Editing a nanobody against sporulation protein YqfC

The surface in question on YqfC, a sporulation protein from Bacillota, is a patch of beta strands and adjoining loops, where hydrophobic side chains lie among positively charged ones. The binder is a nanobody of 122 residues with three variable loops, CDR1, CDR2 and CDR3.

Target sequence, possibly one domain of the protein: MSLRDFQRKFKKQISDFFEIPSDIMFDLPKIVLVGNLQVFIENHRGIVEYTTEKVRIKVGEGEVGISGANLLLRNIKTDEICVEGQIKSLTFLQSGEVW

Starting nanobody: QVQLVESGGGLVQAGGSLRLSCAASGSIDIIINMGWYRQAPGKQRELVAVIYIGGDTDYADSVEGRSTISSDNAKNTVYLQLSSLKPEDTAVYYCNAEKLIATDSGSLQSYWGQGTQVTVSS

Residues are numbered sequentially along each chain, without an antibody numbering scheme. However believable they seem, all structures and effects on binding here are computed, and none is measured. Each round edits the nanobody that is best so far, called the template, and is judged against it. The first template is the starting design, which cannot be placed on the target with confidence.

1. What happens with Ile32→Asp, in CDR1? Prediction: the effect is negative, and the edit is dropped. A branched hydrocarbon gives way to a short acid, which is costly to bury. Neither version has a dependable position on the target, however, so no particular contact can be blamed.

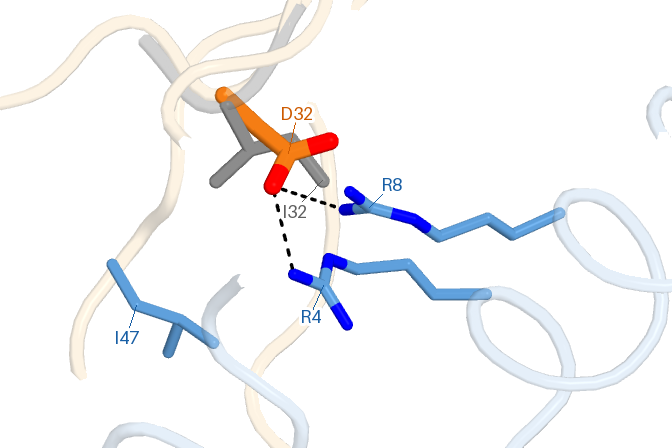
Ile32→Asp with target Arg4, Arg8 and Ile47; in the close-ups the old side chain is gray, the new one orange and the target's residues blue. The close-ups each come from a single predicted structure, whose polar contacts are dashed; the description keeps to bonds found in a majority of the models.

2. How does the CDR2 pair Asp56→Glu/Asp58→Pro fare? Prediction: it has a negative effect and is set aside. One acid grows longer, while the other becomes a ring that restricts the backbone. The complex is uncertain before and after, and the two edits cannot be judged separately.

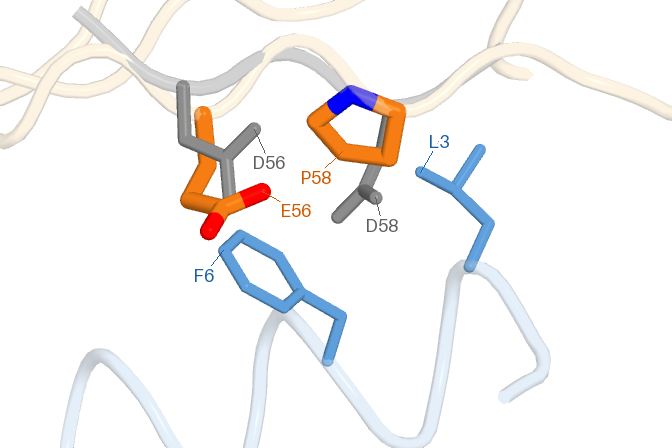
Asp56→Glu/Asp58→Pro with target Leu3 and Phe6.

3. What does Ser107→Phe do in CDR3? Prediction: the effect is negative, so Ser107 stays. A phenyl ring offers far more hydrophobic surface than serine, but that is useful only if it finds a matching surface, and no reliable docking emerges.

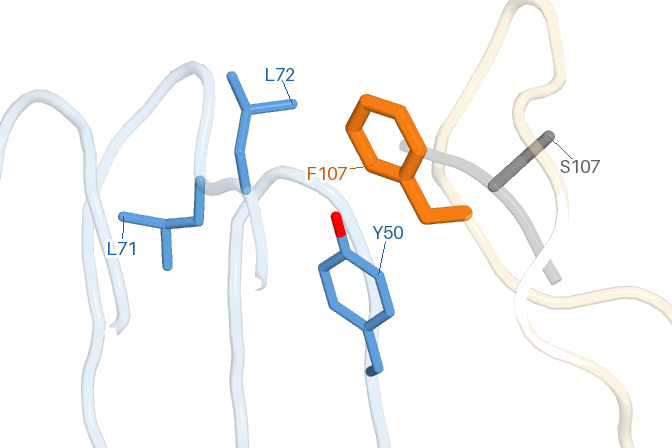
Ser107→Phe with target Tyr50, Leu71 and Leu72.

4. Where does Asp58→Asn/Asp104→His lead? Prediction: to a negative effect, leaving the template unchanged. The pair removes one charged acid from CDR2 and another from CDR3. With both complexes unresolved, there are no contacts to show whether either charge matters.

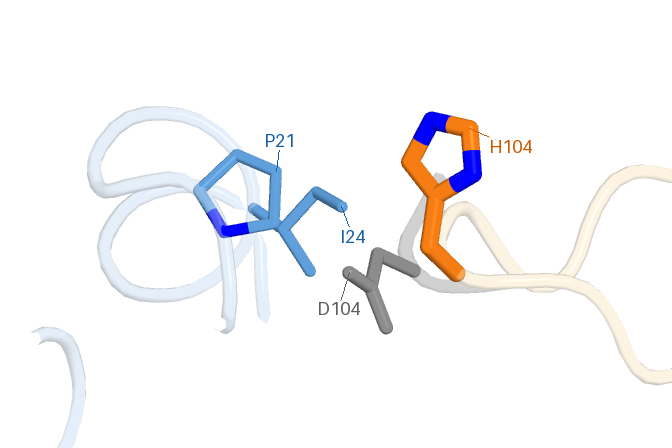
Asp104→His, one edit of the pair, with target Pro21 and Ile24.

5. What comes of Ser105→Phe, in CDR3? Prediction: a negative effect, and the serine is retained. As in round 3, a small polar side chain becomes a large aromatic one without giving the nanobody a definite place to sit.

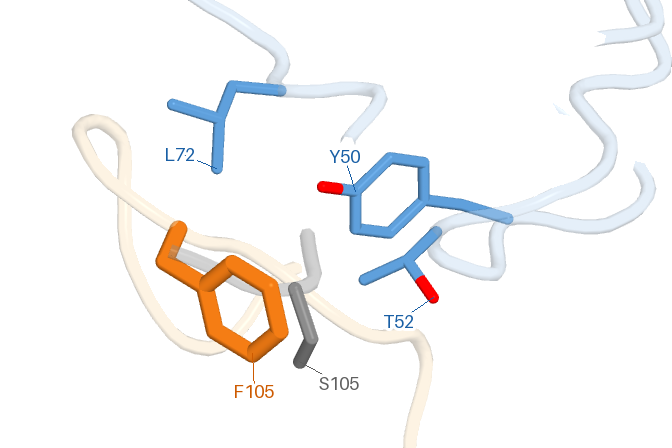
Ser105→Phe with target Tyr50, Thr52 and Leu72.

6. How much does Tyr52→Phe, in CDR2, matter? Prediction: the effect is negative and the edit is discarded. Only a hydroxyl is removed. It may have some value, but neither model is trustworthy enough to identify a partner for it.

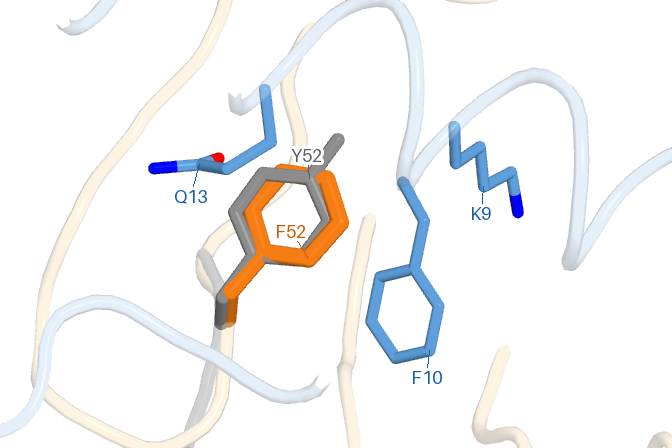
Tyr52→Phe with target Lys9, Phe10 and Gln13.

7. What about Gly54→Trp/Leu108→Gln? Prediction: taken together, their effect is negative, and neither is kept. CDR2 trades its most flexible kind of residue for the bulkiest, and a hydrophobic position in CDR3 turns polar. The placement remains doubtful, so the cause is unknown.

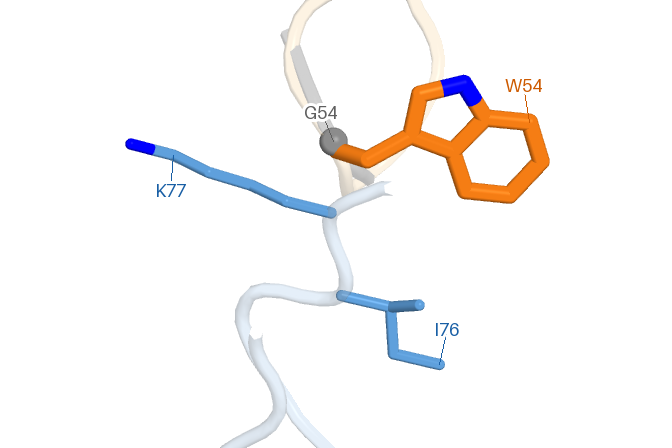
Gly54→Trp, one edit of the pair, with target Ile76 and Lys77.

8. What follows from Leu100→Tyr, in CDR3? Prediction: the effect is strongly positive, and this variant becomes the template. For the first time the nanobody settles into a well-defined complex. Its Tyr100 rests against the target's Tyr50, Leu73 and Ile76 and forms a hydrogen bond to the backbone of Leu73. The likely explanation is that tyrosine does two jobs: its ring covers a hydrophobic patch, and its hydroxyl can pin the ring to a fixed point on the main chain. Leucine is shorter and has no polar tip.

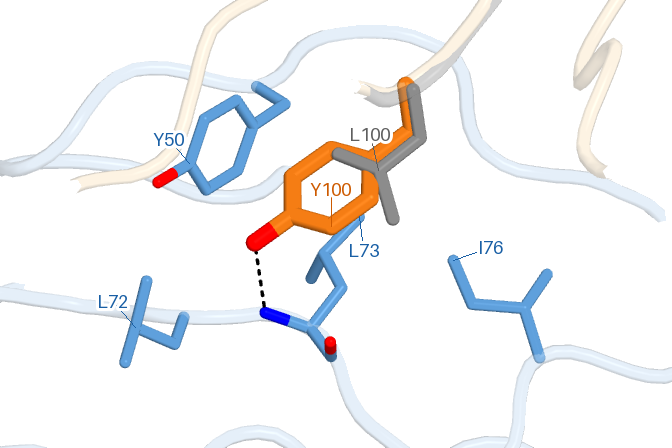
Leu100→Tyr with target Tyr50, Leu72, Leu73 and Ile76.

9. How does the template respond to Asn33→Leu/Tyr100→Leu? Prediction: with a strongly negative effect, so it stays as it is. In the template, Asn33 of CDR1 only grazes the target's Ile47, whereas Tyr100 makes the contacts just described. The variant loses its defined position altogether. Round 8 suggests that removing the tyrosine is enough to explain this, leaving the influence of Leu33 unknown.

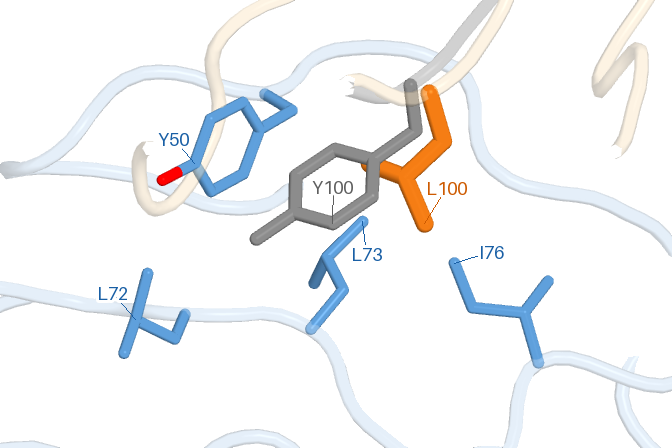
Tyr100→Leu, one edit of the pair, with target Tyr50, Leu72, Leu73 and Ile76.

10. What is the result of Tyr52→Asp, in CDR2? Prediction: a large negative effect, and the edit is rejected. The nanobody's Tyr52 lies across the target's Gly46, Ile47, Val48 and Lys58, and with aspartate the complex can no longer be modelled reliably. Glycine has no side chain, so it leaves room for a flat ring to lie close to the strand. A short acid probably cannot cover that surface, even with a lysine nearby to attract it.

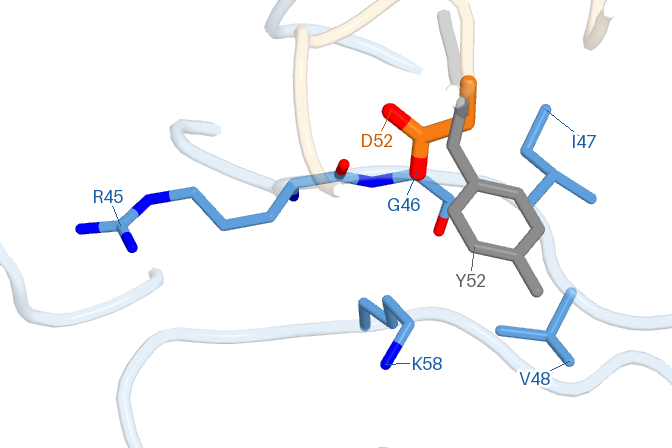
Tyr52→Asp with target Arg45, Gly46, Ile47, Val48 and Lys58.

11. Does Leu108→Phe, in CDR3, change anything? Prediction: the effect is strongly negative, and Leu108 is kept. The leucine leans on the target's Tyr50, which also meets the nanobody's Tyr100. With phenylalanine, the docking becomes uncertain. Both side chains are hydrophobic, so shape is the likelier issue: a larger, rigid ring may not fit where leucine does.

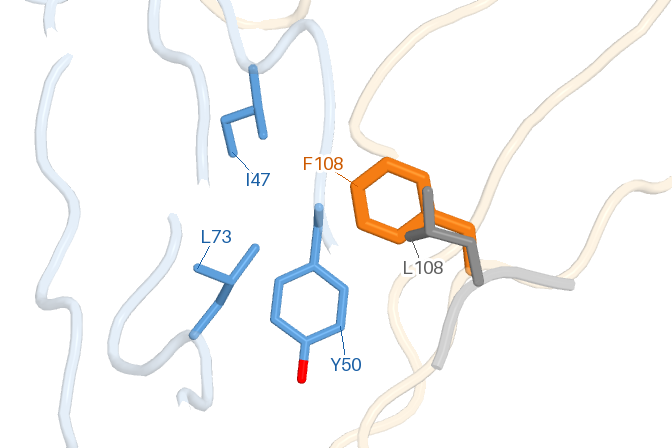
Leu108→Phe with target Ile47, Tyr50 and Leu73.

12. And Tyr52→Glu, in CDR2? Prediction: its effect is negative by a wide margin, and Tyr52 stays. The ring's contacts with target Gly46, Ile47, Val48 and Lys58 give way to an unresolved complex. Glutamate reaches farther than aspartate, but it too appears to be a poor substitute for a broad aromatic face. Since phenylalanine also lost ground in round 6, albeit in a poorly defined complex, the preference may be for tyrosine specifically.

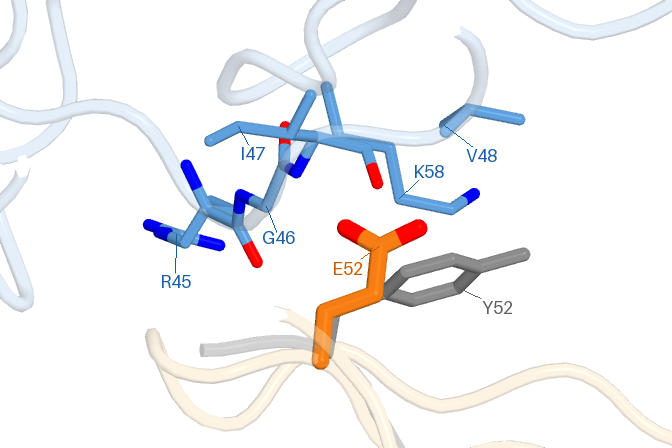
Tyr52→Glu with target Arg45, Gly46, Ile47, Val48 and Lys58.

13. What does Ile30→Asn bring to CDR1? Prediction: a positive effect, and the edit is carried into the template. Old and new side chains both sit against the target's Ile76, so the contacts do not explain the gain. One possibility is that the position is partly exposed, letting an amide keep the contact while facing water more comfortably.

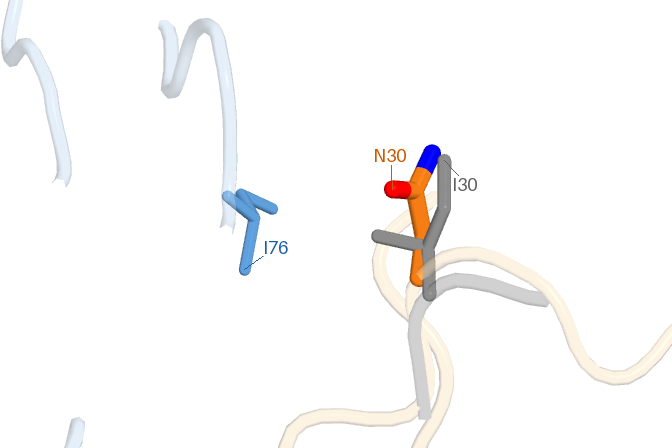
Ile30→Asn with target Ile76.

14. How do Asp56→Pro/Gly106→Asp work out? Prediction: the combined effect is strongly negative, and both are dropped. In CDR2, Asp56 shares a main-chain hydrogen bond with the target's Arg45, nestles against Arg45 and Lys58, and forms a salt bridge with that lysine. In CDR3, Gly106 just brushes target Tyr50, Thr52 and Leu72. The variant has no dependable arrangement. Proline lacks a backbone NH and could distort the pairing with Arg45, while aspartate could crowd the space around position 106. Either or both may be responsible.

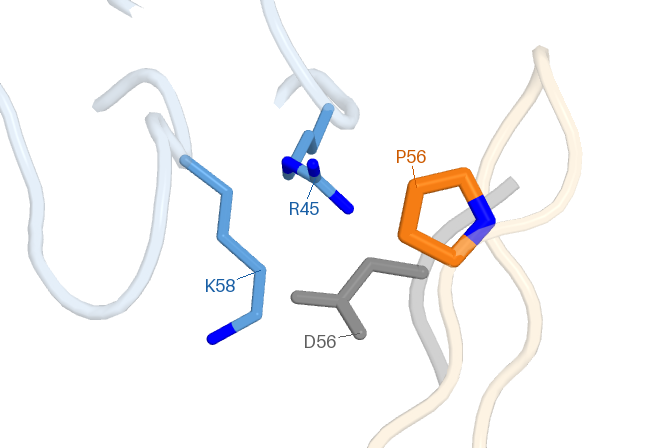
Asp56→Pro, one edit of the pair, with target Arg45 and Lys58.

15. What happens under Asn30→Gly/Tyr100→Leu? Prediction: the effect is large and negative, and the template stands. The edits remove the side chain of Asn30 from the target's Ile76 and take away the ring and hydrogen bond of Tyr100, and the complex loses its definition. This fits rounds 8 and 9, where leucine at position 100 also goes with uncertain docking. It says little about glycine at position 30 alone.

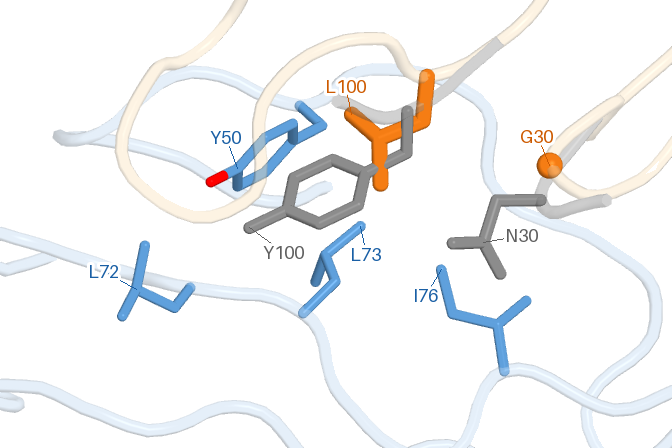
Asn30→Gly/Tyr100→Leu with target Tyr50, Leu72, Leu73 and Ile76.

16. What difference does Ser105→Gly make in CDR3? Prediction: the effect is about neutral, and the template keeps its serine. Ser105 skims the target's Thr52 and Leu72, and glycine retains only the faint contact with Leu72. This side chain seems to lie at the rim of the interface and contribute little.

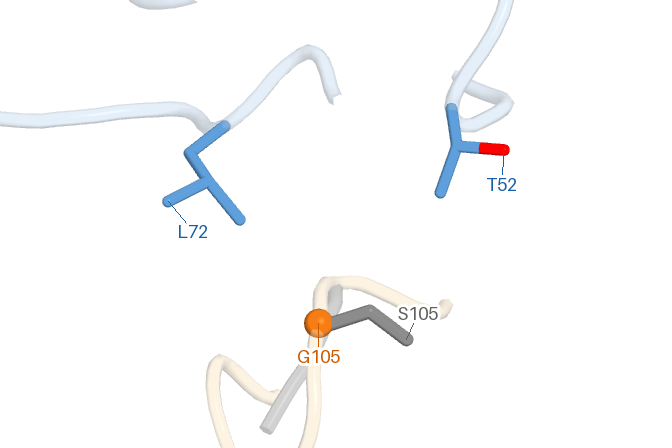
Ser105→Gly with target Thr52 and Leu72.

17. How does Asp56→Ala/Ala102→Gly compare with the template? Prediction: the effect is positive, and both edits are carried forward. In CDR2, Ala56 gives up the salt bridge to the target's Lys58 but keeps the main-chain hydrogen bond with Arg45 and still lies against both residues. Position 102, in CDR3, makes no lasting contact with the target as either alanine or glycine. The salt bridge thus looks dispensable, and backbone pairing may be what counts at position 56, in keeping with round 14. The gain cannot be assigned to either edit, since Gly102 could act through the shape of its loop.

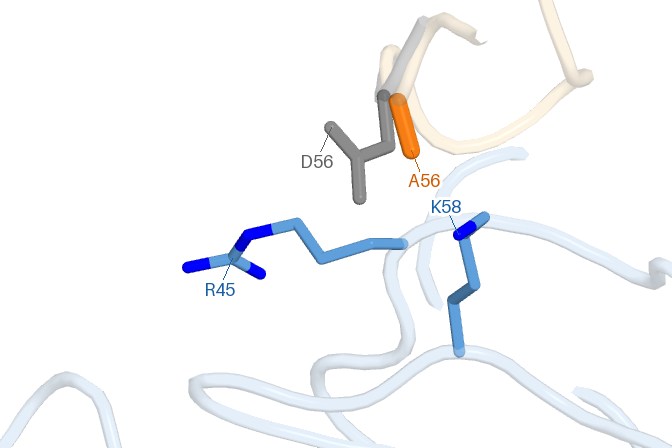
Asp56→Ala, one edit of the pair, with target Arg45 and Lys58.

18. What does Ser105→Gly do on this template? Prediction: there is essentially no effect, and the edit is not adopted. Serine and glycine each make only glancing contact with the target's Leu72, so there appears to be little to lose or gain by removing the side chain.

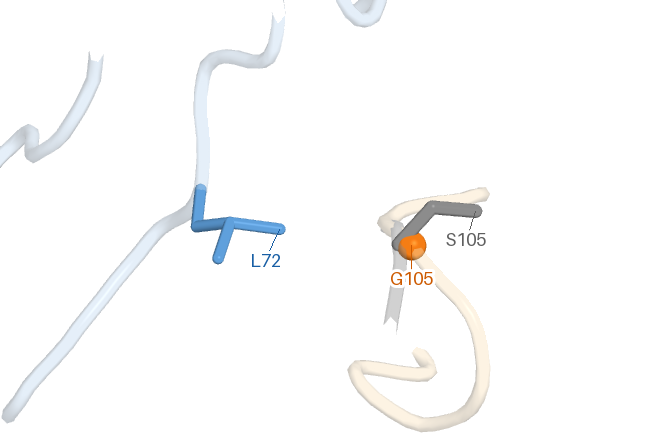
Ser105→Gly with target Leu72.

19. What is the outcome of Ile32→Gly, in CDR1? Prediction: a strongly negative effect, so Ile32 remains. This isoleucine fits against the target's Ile47 and Ile76, linking a strand to a loop, and with glycine the nanobody can no longer be placed reliably. Glycine probably leaves a gap between those hydrophobic side chains and may loosen CDR1 as well. A need for nonpolar bulk would also fit the result with aspartate in round 1.

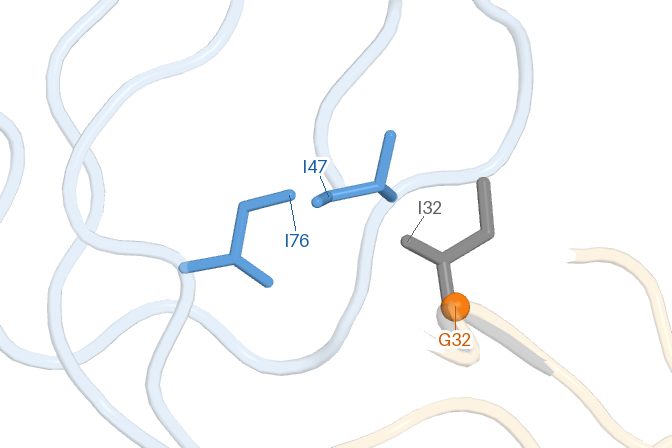
Ile32→Gly with target Ile47 and Ile76.

The best design overall is the template from round 17, carrying Ile30→Asn/Asp56→Ala/Leu100→Tyr/Ala102→Gly. Its predicted binding is far better than that of the starting design, and its interface is modelled with confidence.

Final nanobody: QVQLVESGGGLVQAGGSLRLSCAASGSIDNIINMGWYRQAPGKQRELVAVIYIGGATDYADSVEGRSTISSDNAKNTVYLQLSSLKPEDTAVYYCNAEKYIGTDSGSLQSYWGQGTQVTVSS

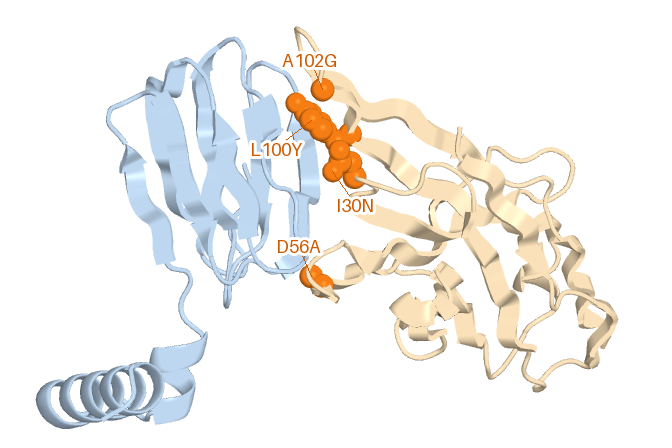
The whole final complex, with the target pale blue, the binder pale orange and the side chains that differ from the start shown as orange spheres.

What, then, does this target want from a binder? The predictions favor, above all, a tyrosine at binder position 100, covering target Tyr50, Leu73 and Ile76 and hydrogen bonding to the Leu73 backbone. They also favor a tyrosine at 52 to lie over target Gly46, Ile47, Val48 and Lys58, a hydrophobic side chain such as isoleucine at 32 against target Ile47 and Ile76, and a leucine at 108 against target Tyr50. At binder position 30, asparagine is preferred to isoleucine beside the target's Ile76.

CDR2 supplies the rest of the modelled interface. The main chain of Gly54, Gly55 and Ala56 forms hydrogen bonds with the backbone of the target's Arg45, and a small uncharged residue suffices at 56. The binder's Ile53 rests on target Lys77 and Thr78, and its Asp58 forms a salt bridge with target Lys58, though neither is tested by an edit of its own.

The predictions argue against leucine at binder position 100, acids at 52, glycine or aspartate at 32 and phenylalanine at 108. Proline at 56 and aspartate at 106 are suspect, but are tried only together. Position 105 tolerates serine or glycine about equally. Overall, the favored binder meets this surface with well-fitted aromatic and aliphatic side chains, held in register by hydrogen bonds to the target's backbone.